Replacements in an antibody Fv against a Parabacteroides nucleotidyltransferase domain protein

The starting design was an antibody Fv with no reliably predicted position on its target, a nucleotidyltransferase domain protein from Parabacteroides. Every structure and binding effect described here was computed, not measured.

The target sequence, possibly a single domain: MRTKEECTKLINSYKQKLQQEYGIRSLRILGSMARNEQTENSDVDICIEAEPTGLIRFAGLKRFFEELLGCSVDLVRFNDNMDSFFKKQIEKDGFFVF

The starting design: VH: EVKLEESGGGLVQPGGSMKLSCAASGFTFSSYFMDWVRQSPEKGLEWVAEIGVKGNNYAIHYAESVKGRFTVSRDDSKSSVYLQMNSLRAEDTGIYYCSGAGRQYWGQGTLVTVSA VL: QVVLTQSPGIMSASPGEKVTITCSASSSVEFFYWFQQKPGTSPKLWIYSASLLKSGVPARFRGSGSGTSYSLTISRMEAEDAATYYCQQASFGTSTFGGGTKLEIK

Predicted structure:
Amino acid sequence: MRTKEECTKLINSYKQKLQQEYGIRSLRILGSMARNEQTENSDVDICIEAEPTGLIRFAGLKRFFEELLGCSVDLVRFNDNMDSFFKKQIEKDGFFVF
Amino acid sequence: EVKLEESGGGLVQPGGSMKLSCAASGFTFSSYFMDWVRQSPEKGLEWVAEIGVKGNNYAIHYAESVKGRFTVSRDDSKSSVYLQMNSLRAEDTGIYYCSGAGRQYWGQGTLVTVSA
Amino acid sequence: QVVLTQSPGIMSASPGEKVTITCSASSSVEFFYWFQQKPGTSPKLWIYSASLLKSGVPARFRGSGSGTSYSLTISRMEAEDAATYYCQQASFGTSTFGGGTKLEIK
């Protein structure tokens, strides 16, 4: 099982590409991994702030992280229109990678 | 210790069929994508197929050279990945490896020879 | 499909000599890897993310490049570095390898 530290290292090895090609402004790990509570069957939960991308770009971004980490990734985009409770949970519990 | 072990290779005639297996241990198999890669003296290493996990609906991709002839599958309860090869051709001859966890783990390979 | 062209196909180097192996891609790639393979063994992941050394890889190895042009450099050749090196790219679920570079010790 990959740790939060391993995922952070892998993601940051592509930080410039993620920022420049995908328009990502910030990236957080969420959920059990952010709390160091991940199990062997846990998905990696990632939340991004990014320029709006078409449906194809967002789908490609999920696949990008899955290839990078070699496992299933749940990807959500942080935005002003999201549920305020969910937004607060992300702001409280999210672990910034960059 | 992580271990991947391929089996099922051997001699087969052109047009024939063969099924390869790869048994995994020492890591959480169900969490990681798995790949088949083959190797021959003429072509070197050649990626063949990838199969995902439950979280991405077991998404499958094939190299163009095998699409329509090969079928990759996995059984998470047995920690195993499989490659069903049909309509085999001489150019399919090679050593077939399974690989996983972001290219970190490789088996020893199993030899497939397609010859008249 | 992205074609990776490795150069040279075969080369020899003396101990202590600097070695550079190149890999060029027909179009930009998402992920880039190098593998080392010795006769009778499986490939080993050597360099990932174009430039990060896998654990246990000697510090004399360096990976570099972006876009369509990548290289593997050994600052000072050692006898144990004699092997075949393969580059690999992956993009959106598909992947290709380069043709390999056989590196021999003089």
């Amino acid at each position: 099982m990959r740790t939060k530290e391993e995922c952070t290292k892998l993601i940051n090895s592509y930080k410039q590409k993620l920022q420049q090609e995908y328009g990502i402004r910030s990236l957080r790990i969420l959920g059990s991994m952010a709390r160091n509570e991940q199990t062997e069957n846990s998905d990696v939960d990632i939340c991004i702030e990014a320029e709006p991308t078409g449906l194809i770009r967002f789908a490609g971004l999920k696949r990008f992280f899955e290839e990078l980490l070699g496992c299933s990734v749940d990807l959500v985009r942080f935005n002003d229109n999201m549920d305020s409770f969910f937004k607060k949970q992300i702001e409280k519990d999210g672990f910034f990678v960059f | 210790e992580v271990k991947l072990e391929e089996s099922g290779g051997g001699l087969v005639q052109p047009g024939g069929s063969m099924k390869l297996s790869c048994a995994a241990s020492g890591f959480t198999f169900s969490s990681y994508f798995m790949d088949w890669v083959r190797q021959s003296p003429e072509k070197g290493l050649e990626w063949v197929a990838e199969i995902g996990v439950k979280g991405n609906n077991y998404a499958i991709h094939y190299a163009e050279s095998v699409k329509g002839r090969f079928t990759v599958s996995r059984d998470d309860s047995k920690s195993s990945v499989y490659l069903q090869m049909n309509s085999l051709r001489a150019e399919d001859t090679g050593i077939y490896y399974c690989s996983g966890a972001g290219r970190q783990y490789w088996g020893q390979g199993t030899l497939v020879t397609v010859s008249a | 499909q992205v074609v990776l062209t490795q150069s040279p196909g075969i080369m020899s180097a003396s101990p202590g000599e600097k070695v550079t192996i190149t890999c060029s891609a027909s179009s930009s790639v998402e992920f880039f890897y190098w593998f080392q393979q010795k006769p009778g063994t499986s490939p080993k992941l050597w360099i990932y993310s174009a430039s990060l050394l896998k654990s246990g890889v000697p510090a004399r190895f360096r990976g570099s490049g972006s876009g369509t042009s990548y290289s593997l450099t050994i600052s000072r050749m050692e006898a144990e570095d004699a092997a075949t090196y393969y580059c690999q790219q992956a993009s959106f679920g598909t992947s290709t390898f380069g043709g390999g570079t056989k590196l021999e010790i003089k």

The prefixes H: and L: mark the binder's heavy and light chains, each numbered sequentially. Unprefixed residues belong to the target.

Variant 1. It would seem that changing L:tyrosine 48 to aspartate in the framework and L:serine 49 to arginine in CDR-L2 left predicted affinity lower. Neither design had a dependable pose, so contacts could not explain why.

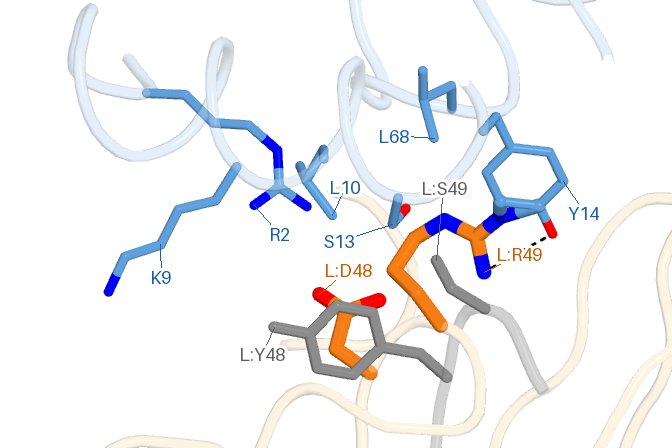
L:tyrosine 48 to aspartate and L:serine 49 to arginine, with old side chains gray, new ones orange, and target residues including Leu10, Ser13 and Tyr14 blue. Only one of the repeated predictions is pictured each time, with dashes for its possible hydrogen bonds; a bond that most other predictions lack is treated as absent in the text.

Variant 2. With H:tyrosine 32 to asparagine in CDR-H1 and L:phenylalanine 92 to glutamine in CDR-L3, predicted binding worsened. Two aromatic rings became polar amides, and the binder's placement stayed uncertain.

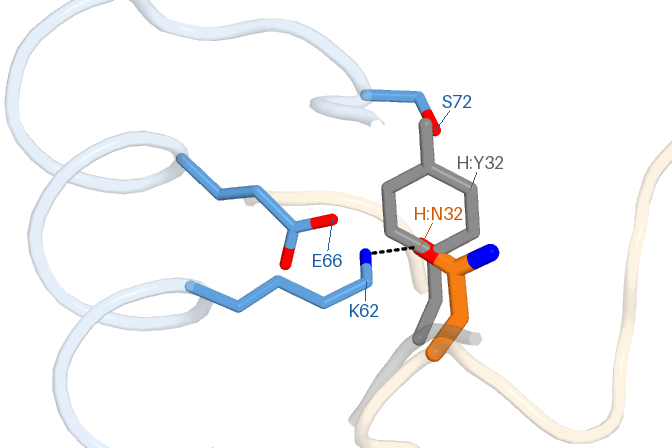
H:tyrosine 32 to asparagine near target Lys62, Glu66 and Ser72, with the old binder overlaid on the new pose.

Variant 3. Relative to the running best, L:phenylalanine 31 to valine in CDR-L1 made the Fv a poorer binder in the prediction. The side chain stayed hydrophobic but shrank, with no trustworthy contacts to interpret.

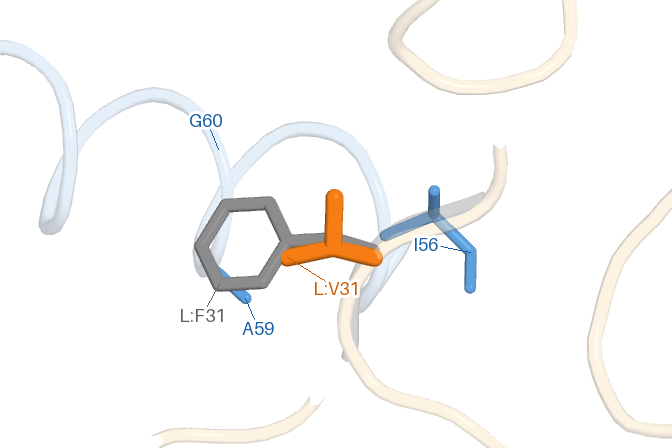
L:phenylalanine 31 to valine near target Ile56, Ala59 and Gly60, with the old binder overlaid on the new pose.

Variant 4. It would seem that changing H:serine 31 to aspartate and H:phenylalanine 33 to arginine left computed affinity lower. Adding these opposite charges to CDR-H1 did not settle the pose.

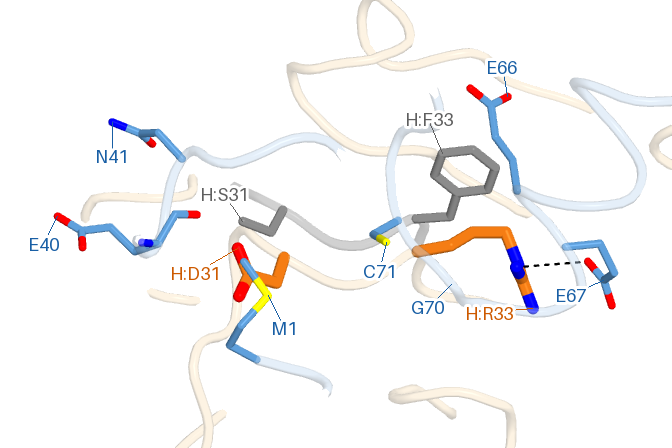
H:serine 31 to aspartate and H:phenylalanine 33 to arginine, with target residues including Glu40, Glu66 and Glu67.

Variant 5. With H:phenylalanine 33 to asparagine and L:phenylalanine 31 to alanine, modelled binding worsened. Each chain's first CDR lost a ring, but without a credible pose the cause remained open.

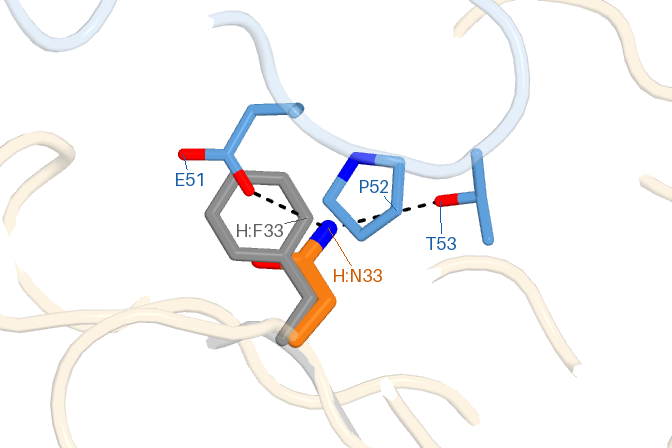
H:phenylalanine 33 to asparagine near target Glu51, Pro52 and Thr53, with the old binder overlaid on the new pose.

Variant 6. Relative to the running best, H:serine 31 to asparagine gave a poorer predicted binder. This modest polar exchange also left the placement unresolved, and the starting design remained the running best.

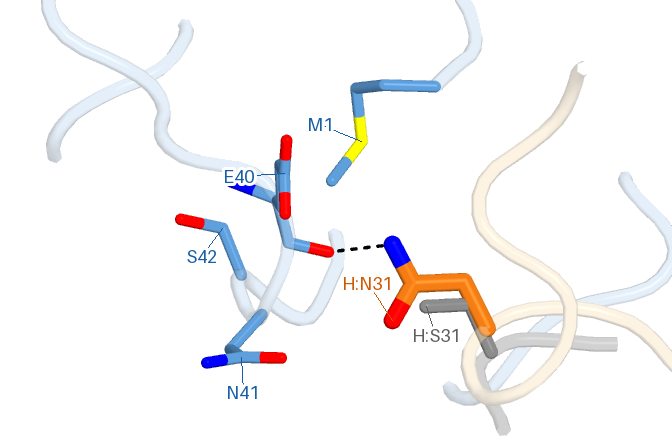
H:serine 31 to asparagine, with target Met1, Glu40, Asn41 and Ser42.

Variant 7. It would seem that changing H:glycine 52 to arginine in CDR-H2 left predicted affinity higher. A well-defined pose emerged, in which H:Arg52 formed salt bridges with Glu66 and Glu67 on a target helix. Glycine had no side chain to offer these acids, whereas the long, positive arginine plausibly anchored the loop to them. The replacement was carried forward.

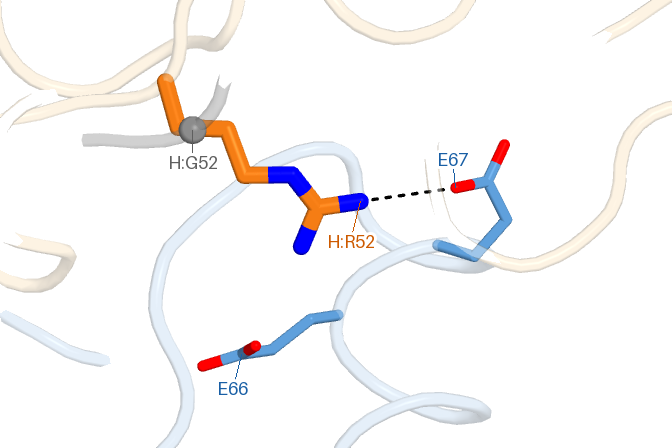
H:glycine 52 to arginine, with target Glu66 and Glu67.

Variant 8. With H:glutamate 50 to tyrosine in CDR-H2 and L:tyrosine 48 to tryptophan, predicted binding roughly held. H:Glu50 had sat near the likewise negative Glu67, and tyrosine hydrogen-bonded to that residue instead. However, H:Arg52 lost its salt bridge to Glu67, perhaps cancelling the benefit. L:Trp48 rested against Leu10, as L:Tyr48 had. Neither replacement was kept.

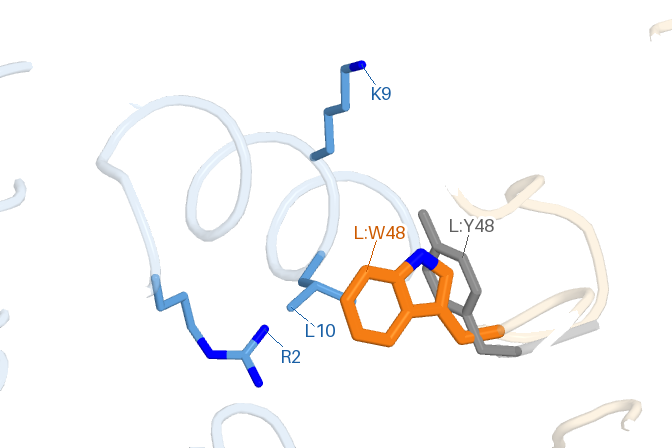
L:tyrosine 48 to tryptophan, with target Arg2, Lys9 and Leu10.

Variant 9. Relative to the running best, H:tyrosine 32 to glutamate with L:phenylalanine 92 to tyrosine made a far poorer predicted binder. H:Tyr32 had lain against Met1 and Arg2 and hydrogen-bonded to the Arg2 backbone, while L:Phe92 had leaned on Arg63. Afterwards the pose was uncertain. Glutamate might look a natural partner for Arg2, but it probably could not replace the ring's packing. The added hydroxyl on L:Tyr92 may also have contributed.

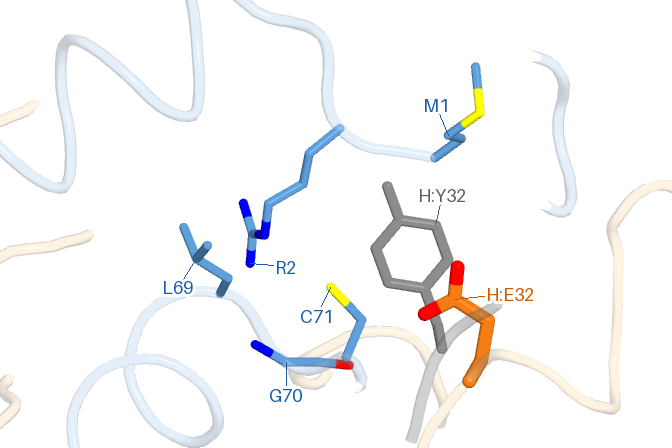
H:tyrosine 32 to glutamate, with target residues including Met1, Arg2 and Gly70.

Variant 10. It would seem that changing L:serine 49 to glutamate and, in CDR-L3, L:serine 91 to leucine left expected affinity lower. L:Ser49 had hydrogen-bonded to Ser13 and nestled against Tyr14, while L:Ser91 had only grazed Glu67. The variant had no dependable pose, possibly because one or both larger side chains did not fit.

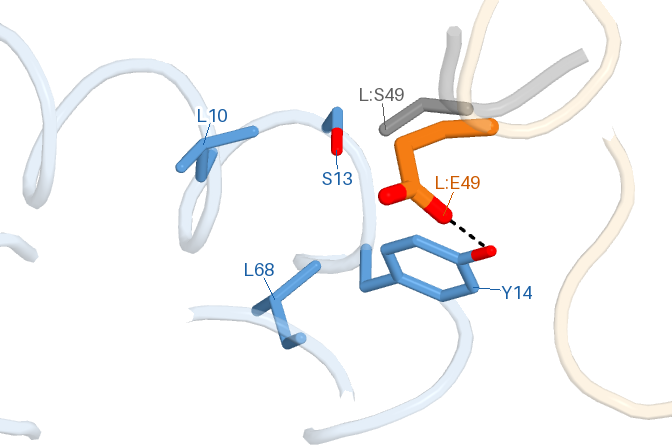
L:serine 49 to glutamate, with target Leu10, Ser13, Tyr14 and Leu68.

Variant 11. With L:phenylalanine 31 to tryptophan and L:tyrosine 33 to leucine, both in CDR-L1, computed binding worsened sharply. L:Phe31 had fitted against Tyr14, Phe64, Glu67 and Leu68, a largely hydrophobic helical patch, whereas L:Tyr33 had scarcely reached Glu67. The defined pose was lost. Tryptophan may have been too bulky for the patch, although its effect was not isolated.

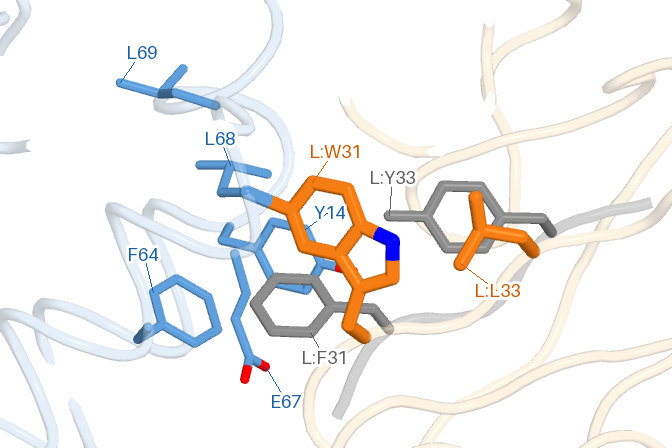
L:phenylalanine 31 to tryptophan and L:tyrosine 33 to leucine, with target residues including Tyr14, Phe64, Glu67 and Leu68.

Variant 12. Relative to the running best, H:valine 53 to serine in CDR-H2 with H:alanine 101 to aspartate in CDR-H3 gave a much poorer modelled binder. H:Val53 had brushed Ser72, and the H:Ala101 backbone had hydrogen-bonded to Arg2. The placement became unreliable, which these sparse contacts did not readily explain. Variant 7 remained the running best.

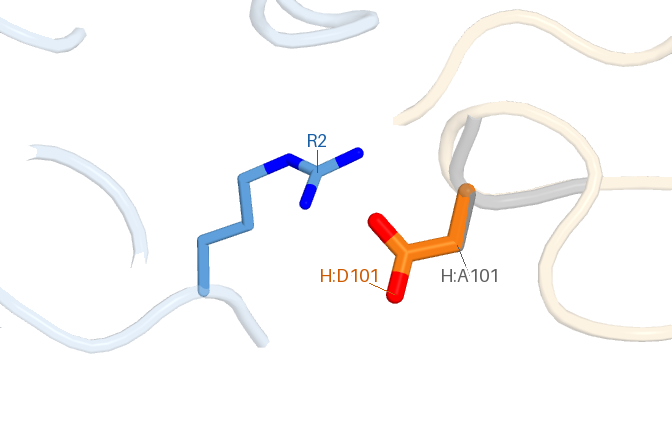
H:alanine 101 to aspartate, with target Arg2.

Variant 13. It would seem that changing H:serine 30 to phenylalanine in CDR-H1 and L:leucine 52 to phenylalanine in CDR-L2 left predicted affinity far higher. H:Ser30 had hydrogen-bonded to Asn41, while H:Phe30 lay against Glu40 and Ser42 in the same target loop, and H:Thr28 lost its contact with Glu40. L:Leu52 had met Lys9 and Ser13, whereas L:Phe52 met only Ser13. Broad, rigid rings may have covered these surfaces better, though the contacts hardly accounted for so large a gain. Both replacements were carried forward, with the credit undivided.

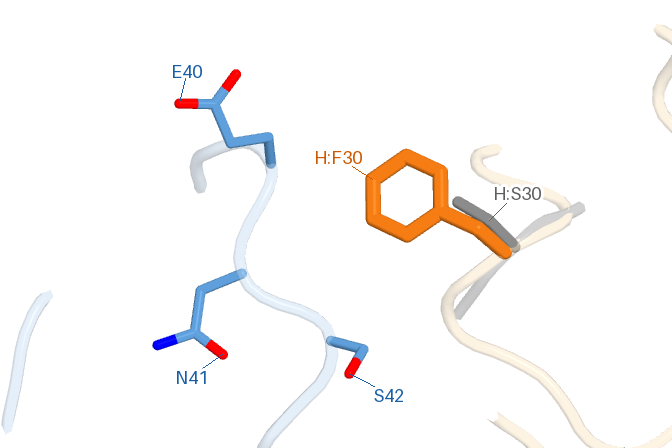
H:serine 30 to phenylalanine, with target Glu40, Asn41 and Ser42.

Variant 14. With H:alanine 101 to glutamine and H:glycine 102 to proline in CDR-H3, predicted binding improved. The backbone hydrogen bond from H:Ala101 to Arg2 gave way to light contacts between H:Gln101 and Arg2, Glu67, Leu69 and Gly70. H:Gly102 had skimmed Arg2 and Gly70, while proline skimmed Leu10, Leu68 and Leu69. Elsewhere, H:Ser31 gained a backbone hydrogen bond to Arg2. Proline may have stiffened the loop beside the leucines, but the replacements were not tested separately. Both were kept.

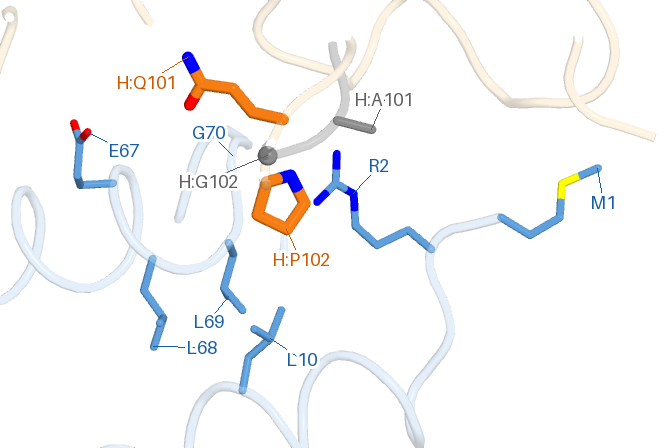
H:alanine 101 to glutamine and H:glycine 102 to proline, with target residues including Arg2, Leu10, Leu68 and Leu69.

Variant 15. Relative to the running best, H:glycine 55 to alanine in CDR-H2 with H:glutamine 101 to alanine made a far poorer predicted binder. The pose shifted: H:Ala55 pressed on Leu55, where glycine had grazed Ser72, and H:Ala101 only brushed Ser72, away from glutamine's former neighbours. The hydrogen bonds from H:Ser31 to Arg2 and from H:Tyr105 to Met1 disappeared. Since earlier well-placed designs had H:Ala101, the cause may have been the loss of a flexible glycine, or alanine suiting the loop less well beside H:Pro102. Both replacements were dropped.

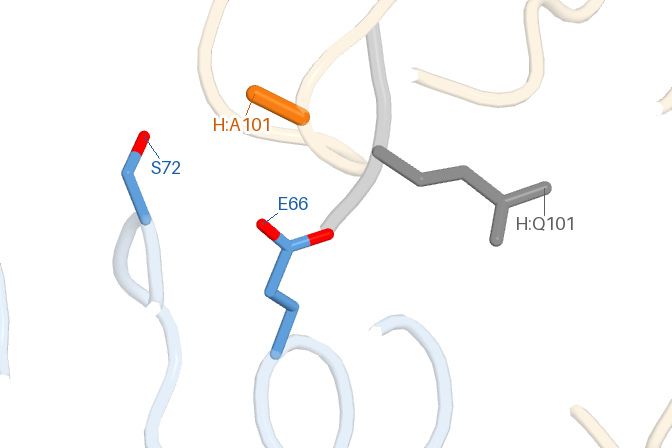
H:glutamine 101 to alanine near target Glu66 and Ser72, with the old binder overlaid on the new pose.

The overall best was variant 14, carrying H:Phe30, H:Arg52, H:Gln101, H:Pro102 and L:Phe52. It had a confidently modelled interface and was predicted to bind far better than the starting design.

Its sequence: VH: EVKLEESGGGLVQPGGSMKLSCAASGFTFFSYFMDWVRQSPEKGLEWVAEIRVKGNNYAIHYAESVKGRFTVSRDDSKSSVYLQMNSLRAEDTGIYYCSGQPRQYWGQGTLVTVSA VL: QVVLTQSPGIMSASPGEKVTITCSASSSVEFFYWFQQKPGTSPKLWIYSASFLKSGVPARFRGSGSGTSYSLTISRMEAEDAATYYCQQASFGTSTFGGGTKLEIK

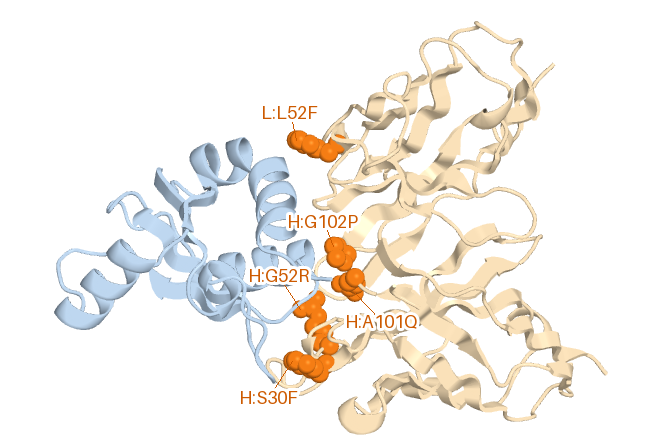
The final complex, with the target pale blue, the binder pale orange and side chains that differ from the start as orange spheres.

Against this target, the predictions favored a long, positive side chain facing the acidic helix. H:Arg52, the only replacement shown to help on its own, ended paired with Glu67, while H:Asn56 hydrogen-bonded to Glu66. A second salt bridge joined L:Glu30 to Lys17, and the small L:Ser49 hydrogen-bonded to Ser13.

Aromatic rings carried much of the remaining interface. H:Phe30 covered Glu40, H:Tyr32 and H:Tyr105 engaged the target's first two residues, and H:Phe33 lay across Glu66 and Gly70 to Ser72. L:Phe31 occupied the patch around Phe64, with L:Tyr48 on Leu10, L:Phe52 on Ser13 and L:Phe92 on Arg63. In CDR-H3, the predictions favored H:Gln101 and H:Pro102 together.

They disfavored removing the rings of H:Tyr32, H:Phe33 or L:Phe31, enlarging L:Phe31 or H:Gly55, and putting acids in place of H:Tyr32, H:Ala101, L:Tyr48 or L:Ser49. Most of these cautions came from paired replacements, so they remained tentative for any single position.